# Design review of a nanobody against a bacterial DUF4157 domain-containing protein

The target is a bacterial DUF4157 domain-containing protein.

Target sequence: MKIIYNRLIPVGKRYYAINLFGVLFAKGPCNRTIITHEKIHTAQMKELGYLFFYLAYVVEWLIRVIQYRGLHKGYLNISFEKEAYCNQSDSGYPGRRRHYSFVSYY

Starting nanobody, numbered sequentially along the chain: QVQLVESGGGLVQPGGSLRLSCAASGFTISGYNLTWVRQAPGKGPEWIAVIDIGGYTDRTDSTKGRFTISRDNAKNTLYLQMTSLKPEDTALYYCAKETPFGIYEEYRGPGTQVTVSS

Modelled complex:
């Protein structure tokens, strides 16, 4: 995964890092949990096609928000995020990950 | 309103111990990844420790074995237990939370100063 350290992206004084189309832009050092989490998302992006990943993400988030009656609870229950949070502690997981593993987190 | 307030810093001799606290309000800490970050004078920020939603913890290599991150969800408070403190640990320590949706926003408090000097 490519990480671009810079002082501009993401724009905004509070924003620290963002994964844009499989490239992590960061204004400072990222801990290993962030890096692993975003590697999992980059794999998901490659599997679905980057734009379609973002569309599927938002659609599922809206569904989960209704299901769990909360914006943050909805976020935590998106299949992409469940896979990422469950596996972010294992820095080797992205290298062993089977294609479309997020499907088992519905 | 999201707010983080650090406390517990101070002046300590080398080899000493401190426990930092980070009281959170406006959000429930159990739903987020939380970090401790330090910034020494004239240096950039350095992440120290992270605790994730599931309770997994990680520490940067320079503090491994000496610093322990923990949380008390009932008190909505994050902790950093520091032991075997060295002069190079002198810094402003602050806690931060990770924001949702793949954009990492640093919500931080004013920090608490830790000074390790004989």
């Amino acid at each position: 995964m490519k990480i671009i350290y810079n002082r501009l992206i993401p724009v905004g004084k509070r924003y620290y890092a963002i994964n844009l189309f499989g490239v992590l832009f960061a204004k400072g050092p990222c801990n290993r949990t962030i890096i692993t989490h975003e590697k999992i998302h980059t794999a998901q992006m490659k599997e679905l096609g980057y734009l379609f990943f973002y569309l599927a993400y938002v659609v599922e988030w809206l569904i989960r928000v209704i299901q769990y009656r909360g914006l943050h609870k909805g976020y935590l229950n998106i299949s992409f995020e469940k896979e990422a949070y469950c596996n972010q502690s294992d820095s080797g997981y992205p290298g062993r990950r089977r294609h479309y593993s997020f499907v088992s987190y519905y | 309103q999201v707010q983080l307030v650090e406390s517990g810093g101070g002046l300590v001799q080398p080899g000493g111990s401190l426990r930092l606290s980070c009281a959170a309000s406006g959000f429930t800490i159990s739903g987020y990844n939380l970090t401790w970050v330090r910034q020494a004078p004239g240096k950039g920020p350095e992440w120290i420790a992270v605790i994730d939603i599931g309770g997994y913890t990680d520490r940067t290599d320079s503090t491994k074995g000496r610093f322990t991150i923990s949380r008390d969800n009932a008190k909505n408070t994050l902790y950093l237990q520091m032991t075997s403190l060295k002069p190079e640990d002198t810094a402003l320590y602050y806690c931060a939370k990770e924001t949702p949706f793949g954009i990492y926003e640093e919500y931080r408090g004013p920090g608490t100063q830790v000074t390790v000097s004989s």

All structures and binding outcomes here are computational predictions, and none has been measured.

## F to Y at position 101

The first mutant changes F to Y at position 101, in the binder's CDR3, where F101 packs against target Y57, W61 and Y75. It is expected to be a stronger binder than the starting design and becomes the current lead.

Y101 stays against target Y75 and now both touches and hydrogen bonds to H72. Tyrosine keeps the aromatic ring and adds a hydroxyl, so the gain probably comes from finding a polar partner within this aromatic patch.

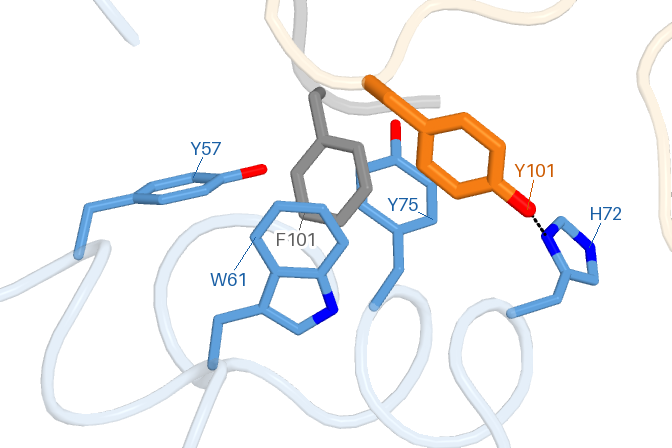
F to Y at position 101, with the old side chain gray, the new one orange, and target Y57, W61, H72 and Y75 blue. In every panel, a dashed line is a polar contact in that particular model; a bond that most other predictions lack is treated as absent in the text.

## E to D at position 98 and E to F at position 106

Both replacements lie in CDR3. Binder E98 hydrogen bonds to target N31 and rests on I34, while binder E106 pairs its backbone with that of target R14. Predicted binding is about the same, so the current lead stays.

The shorter D98 only grazes its former partners. F106 keeps the backbone bond, which needs no particular side chain, and adds packing against target Y16. A loss and a gain may cancel, or both may matter little.

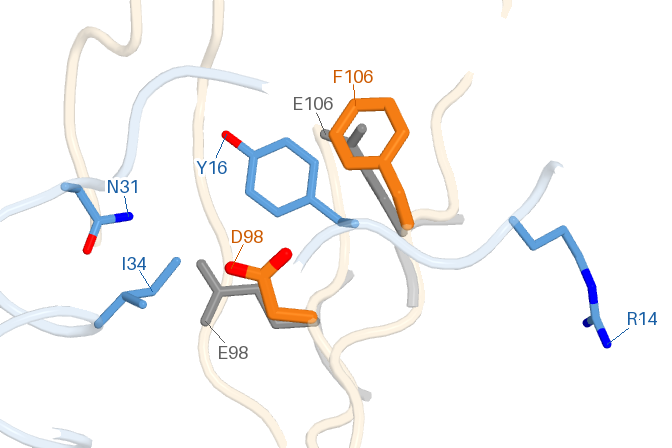
E to D at position 98 and E to F at position 106, with target R14, Y16, N31 and I34.

## V to L at position 50

In CDR2, binder V50 sits against target N31 and T33. With leucine there, the mutant is expected to be a weaker binder than the current lead, and valine is retained.

L50 packs against T33 but no longer N31, and the binder's framework W47 loses its contact with target R32. The longer side chain may disturb a close fit at the start of this target helix.

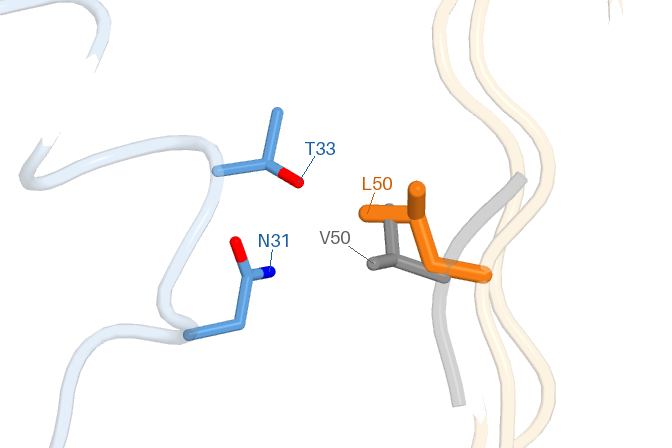
V to L at position 50, beside target N31 and T33.

## I to M at position 103

This mutant changes I to M at position 103 in CDR3, where isoleucine contacts target P10, Y15 and I18. A weaker binder is expected, and the replacement is dropped.

Methionine reaches the same target residues, so the local contacts do not explain the result. Binder W47 again loses its packing against target R32, though the link to this replacement is unclear.

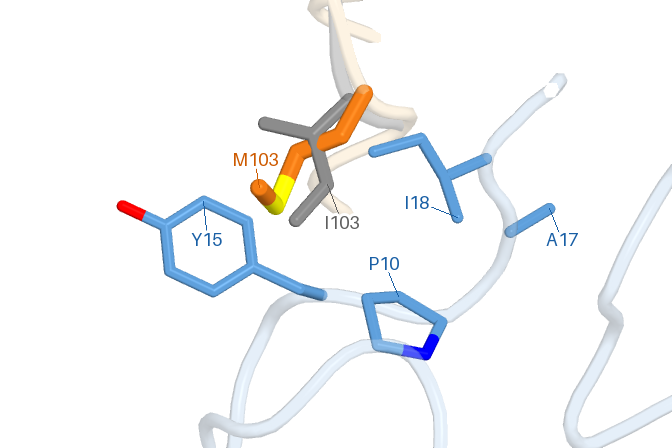
I to M at position 103, with target P10, Y15, A17 and I18.

## G to A at position 31 and Y to F at position 101

Binder G31, in CDR1, hydrogen bonds through its backbone to target H72. Binder Y101 bonds to the same histidine and packs against it and Y75. The double mutant is expected to be a far weaker binder and is set aside.

A31 preserves the backbone bond. F101 lies against target W61 and Y75 but gives up H72, while the binder also loses the E98 bond to target N31 and the I103 contact with target P10. The missing hydroxyl is a plausible cause, although alanine may contribute.

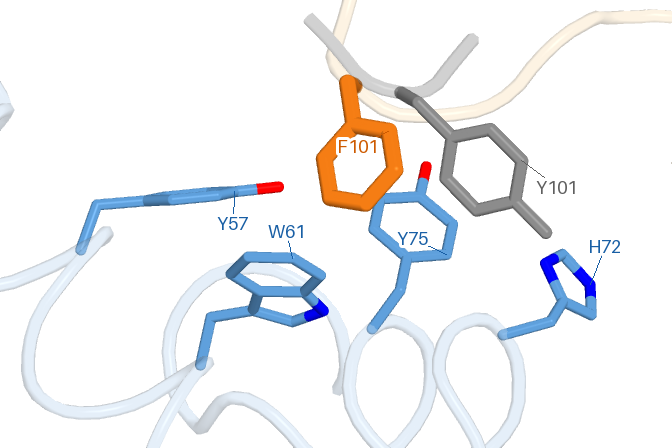
Y to F at position 101, with target Y57, W61, H72 and Y75.

## G to D at position 31 and Y to P at position 104

Here binder G31, with its backbone bond to target H72, changes together with Y104 in CDR3. Y104 makes backbone hydrogen bonds with the target strand at Y16 and A17, packs against those residues and the helical I34 and E38, and hydrogen bonds to E38. The mutant is expected to be a much weaker binder, leaving the current lead in place.

It cannot be placed reliably on the target. Proline lacks both a backbone NH and an aromatic ring, so it probably disrupts strand pairing and packing, but the aspartate's share is unknown.

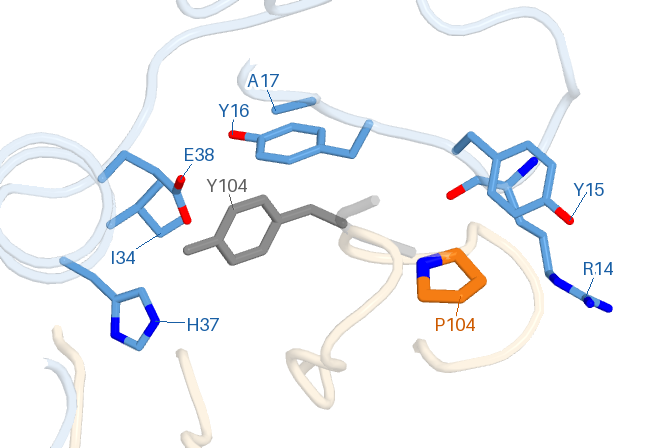
Y to P at position 104, laid onto the earlier design's pose near target Y16, A17, I34 and E38.

## Y to H at position 104 and E to Y at position 105

Binder Y104 spans the target's strand and helix, and its neighbour E105 lies against target R14 and Y15. Replacing both is expected to give a weaker binder, so neither change is kept.

H104 retains the strand pairing and the bond to target E38 but loses packing against Y16. Y105 touches the same residues as glutamate did. Elsewhere, binder Y101 loses target H72 and binder I103 loses target P10, while binder W47 gains target P29. A small shift of CDR3 may account for the decline.

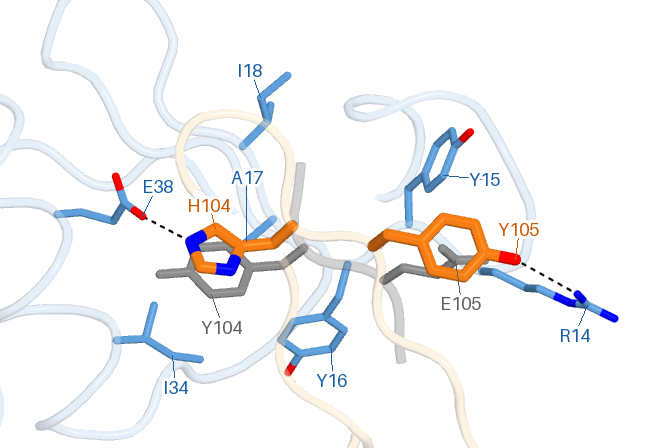
Y to H at position 104 and E to Y at position 105, with target R14, Y15, Y16, A17, I34 and E38.

## D to V at position 52 and Y to L at position 101

In the current lead, CDR2 residue D52 only brushes target Y85, Q88 and S89, whereas binder Y101 engages target H72 and Y75. This mutant is expected to be a far weaker binder and is discarded.

No dependable binding arrangement emerges. Leucine offers neither tyrosine's ring nor its hydroxyl, which could explain the loss, but putting valine near polar target residues may also be costly.

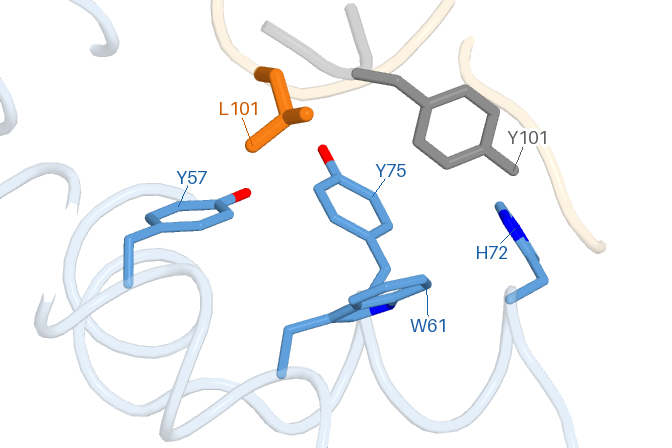
Y to L at position 101, with target Y57, W61, H72 and Y75.

## R to L at position 59 and I to G at position 103

Binder R59, in CDR2, hydrogen bonds through its backbone to target R32. In CDR3, I103 packs against target P10, Y15 and I18. The mutant is expected to be a stronger binder, and both replacements enter the current lead.

L59 keeps the backbone bond, while G103 makes only glancing contact with target Y15, A17 and I18, so these contacts do not explain the gain. Removing a positive charge near target R32 may ease repulsion, and glycine may let CDR3 settle more comfortably. Neither replacement can be credited alone.

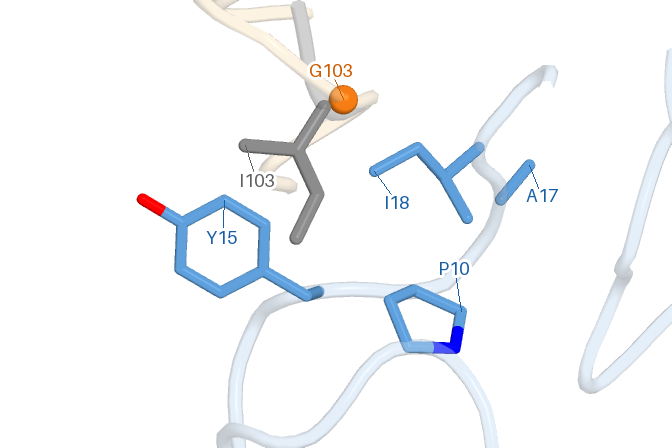
I to G at position 103, with target P10, Y15, A17 and I18.

## G to M at position 102 and E to Y at position 105

Within CDR3, G102 scarcely reaches target I18. Binder E105 now forms a salt bridge with target R14 and a hydrogen bond to Y15, and packs against both. The pair of replacements is expected to make a weaker binder and is not carried forward.

M102 reaches target Y57 and V58. Y105 takes up the strand and helix contacts typical of binder Y104, which loses its hold on target Y16. The loop appears to slip by a residue, and new contacts from binder N33, P45 and P100 seem not to compensate.

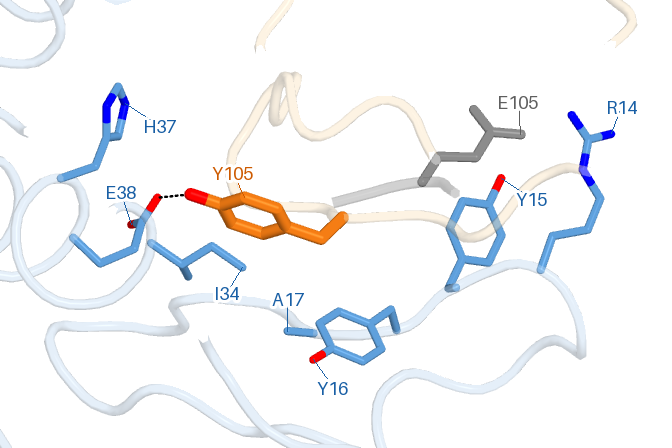
E to Y at position 105, with target R14, Y15, Y16, A17, I34 and E38.

## E to L at position 105

The only replacement here is E to L at position 105, the binder's polar link to target R14 and Y15. A far weaker binder is expected, and glutamate stays.

The prediction settles on no trustworthy complex. Leucine is similar in size to glutamate but its side chain can form neither a salt bridge nor a hydrogen bond, which suggests that bulk alone is insufficient beside this target loop.

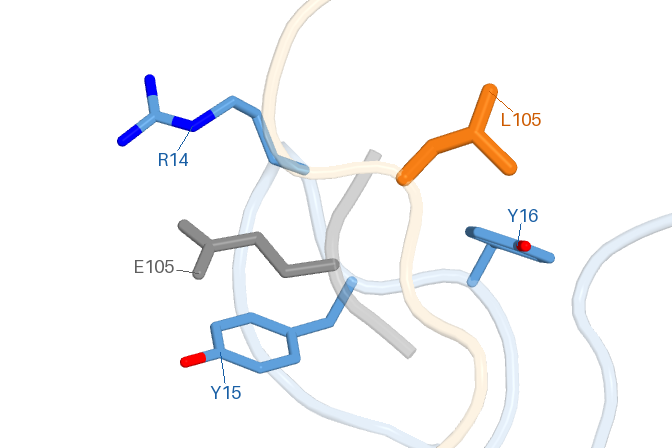
E to L at position 105, laid onto the earlier design's pose beside target R14, Y15 and Y16.

## G to A at position 103

Changing G to A at position 103 adds a methyl group where the binder lightly touches target Y15, A17 and I18. The mutant is expected to bind about as well as the current lead, which keeps its glycine.

A103 restores packing against target Y15 and I18 without a clear benefit. Together with the methionine result, this suggests that side-chain packing here contributes little.

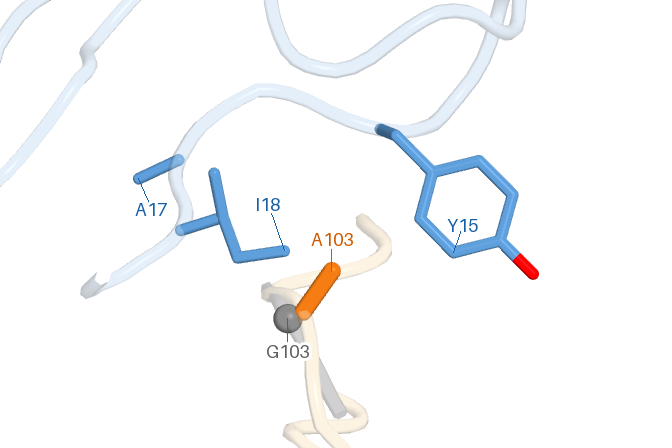
G to A at position 103, with target Y15, A17 and I18.

## E to L at position 98 and E to Y at position 105

Binder E98 bonds to target N31 and touches I34, while binder E105 engages target R14 and Y15. With both replaced, the mutant is expected to be a much weaker binder, and the current lead is unchanged.

L98 finds no stable contact, and Y105 only packs against target R14. Binder Y104 and Y107 also lose packing against target Y16 and R14, respectively. Removing polar anchors on both sides of CDR3 probably loosens the loop, though their effects cannot be separated.

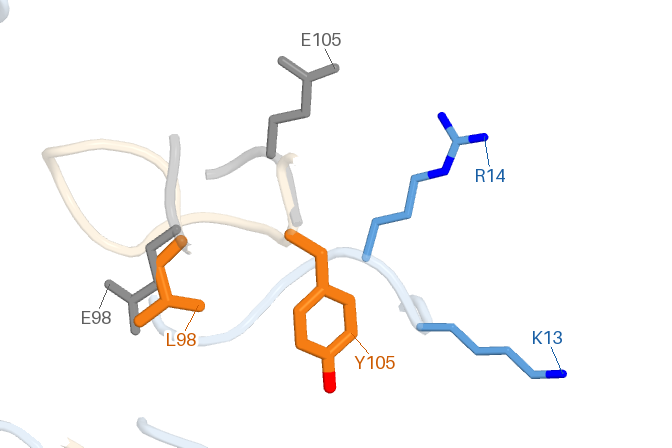
E to L at position 98 and E to Y at position 105, with the old binder laid onto the new pose near target K13 and R14.

## N to A at position 33 and Y to E at position 104

In CDR1, N33 sits at the fringe of target T33, Y85 and Q88. Binder Y104 contacts target Y16, A17, I34 and E38. This combination is expected to be a far weaker binder and is not adopted.

Its position on the target is uncertain. Glutamate at 104 would remove aromatic packing and bring a negative charge near target E38, but this mutant alone cannot exclude an effect of the alanine.

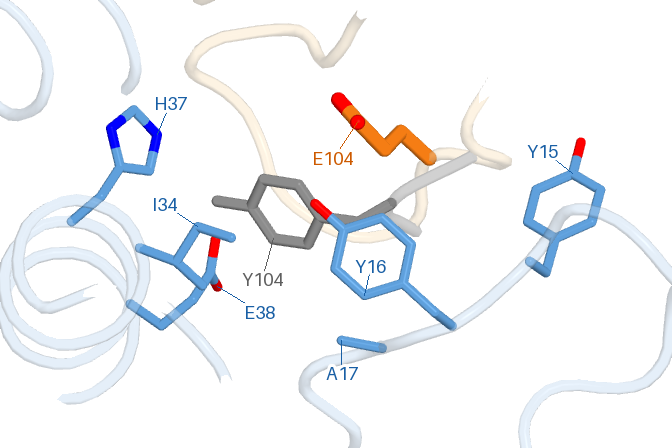
Y to E at position 104, laid onto the earlier design's pose with target Y16, A17, I34, H37 and E38.

## Y to E at position 104

This mutant carries Y to E at position 104 alone, changing the binder residue that lies between target Y16, A17, I34 and E38. It too is expected to be a far weaker binder, so tyrosine remains.

Again there is no reliable pose. This replacement is therefore enough for a large predicted loss without any change at position 33, probably through lost packing and charge repulsion.

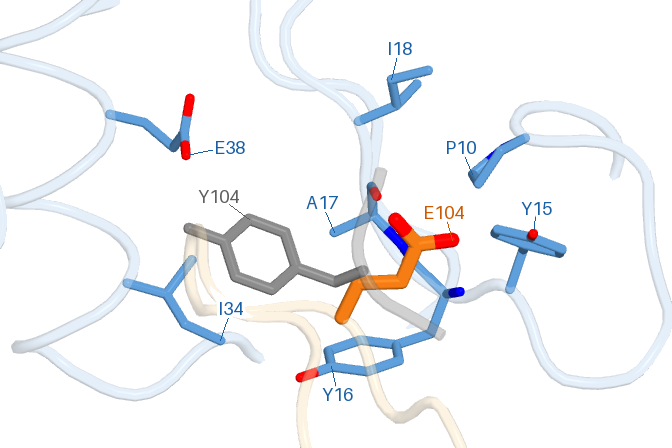
Y to E at position 104, laid onto the earlier design's pose with target Y15, Y16, A17, I18, I34 and E38.

## Y to F at position 101

In the current lead, Y101 packs against target W61, H72 and Y75 and hydrogen bonds to H72. Returning it to phenylalanine is expected to give a much weaker binder, and the replacement is rejected.

F101 contacts target Y57, W61 and Y75 but not H72, and binder E106 loses packing against target Y16. Since only the hydroxyl is removed, the result supports the inference that the H72 bond helps seat CDR3.

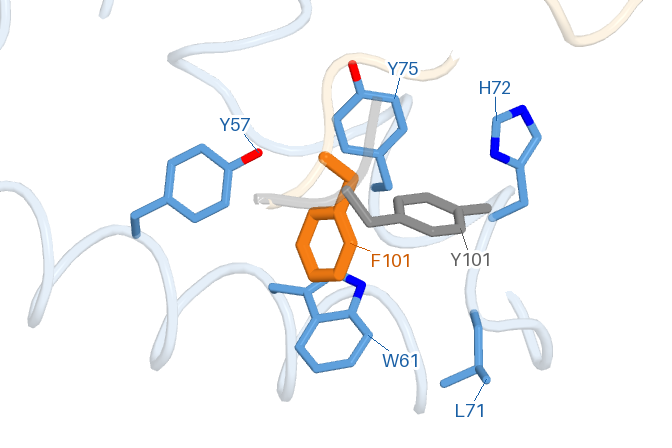
Y to F at position 101, with target Y57, W61, L71, H72 and Y75.

## Y to R at position 32 and Y to D at position 104

Binder Y32, in CDR1, rests against target H72, while binder Y104 pairs with the target strand and bonds to E38. The mutant is expected to be a far weaker binder, and both tyrosines are kept.

No convincing complex is predicted. Aspartate at 104 probably shares glutamate's mismatch with target E38, so the result says little about arginine at 32.

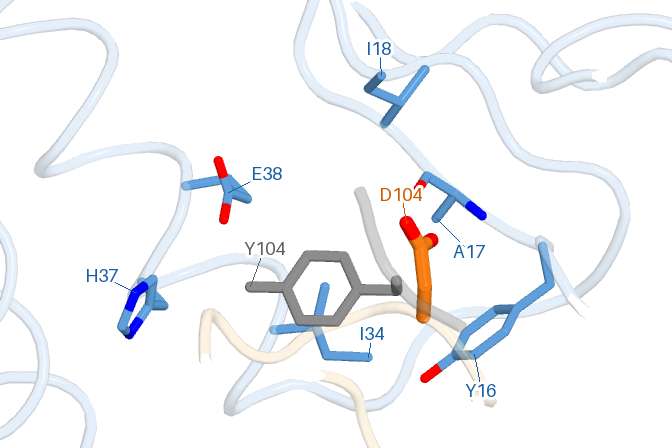
Y to D at position 104, laid onto the earlier design's pose near target Y16, A17, I34 and E38.

## Y to R at position 56

This mutant changes Y to R at position 56 in CDR2, where tyrosine packs against target S89. It is expected to be a stronger binder and becomes the current lead.

R56 keeps that packing and adds hydrogen bonds to target S89 and the backbone of Y85. Arginine's reach and hydrogen bond donors probably suit the end of this target helix, where backbone carbonyls tend to be available.

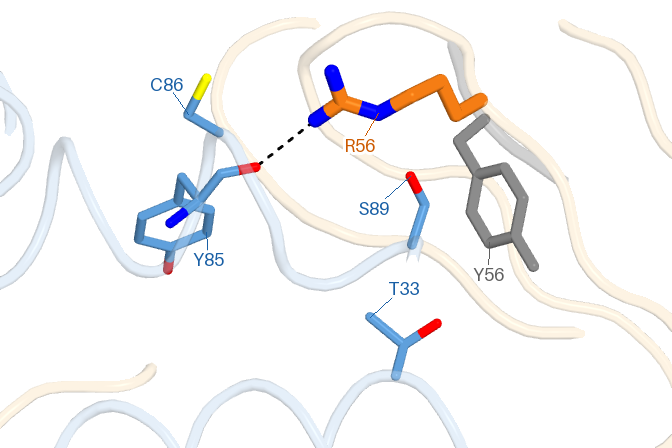
Y to R at position 56, with target T33, Y85, C86 and S89.

## The resulting design

The best design overall combines Y to R at position 56, R to L at position 59, F to Y at position 101 and I to G at position 103. It is expected to be a far stronger binder than the starting nanobody, and its interface is predicted with confidence.

Final sequence: QVQLVESGGGLVQPGGSLRLSCAASGFTISGYNLTWVRQAPGKGPEWIAVIDIGGRTDLTDSTKGRFTISRDNAKNTLYLQMTSLKPEDTALYYCAKETPYGGYEEYRGPGTQVTVSS

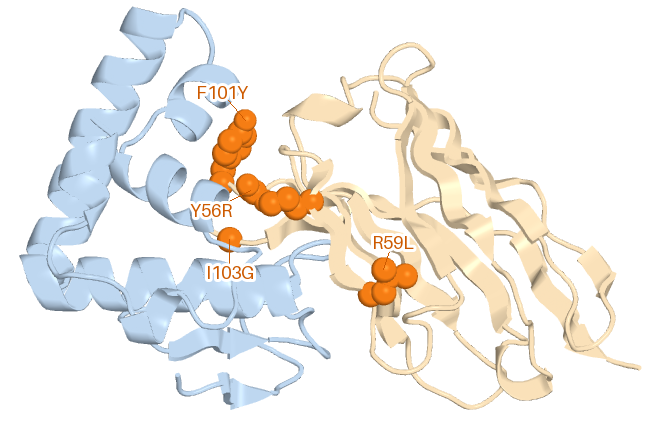
The whole final complex, with the target pale blue, the binder pale orange and the side chains that differ from the start as orange spheres.

## What this target wants from a binder

The predictions favor a CDR3 anchored by tyrosines at 101 and 104. Position 101 needs a ring against target W61 and Y75 and a hydroxyl for H72. Position 104 needs a backbone that can pair with target Y16 and A17, and an aromatic side chain that packs against I34 and bonds to E38. Glutamate is favored at 105, beside target R14 and Y15, although its salt bridge does not appear in every model, including the final one. A small residue suffices at 103, and an acidic one is the safer choice at 98.

Outside CDR3, the predictions favor arginine at 56 and valine over leucine at 50, and they accept leucine at 59. Binder D58 and D61 form salt bridges with target R32, though neither was varied. The replacements to avoid are acids at 104, leucine at 105, methionine at 103 and removal of the hydroxyl at 101. Proline at 104 and tyrosine at 105 also look unfavorable, but they appear only in double mutants.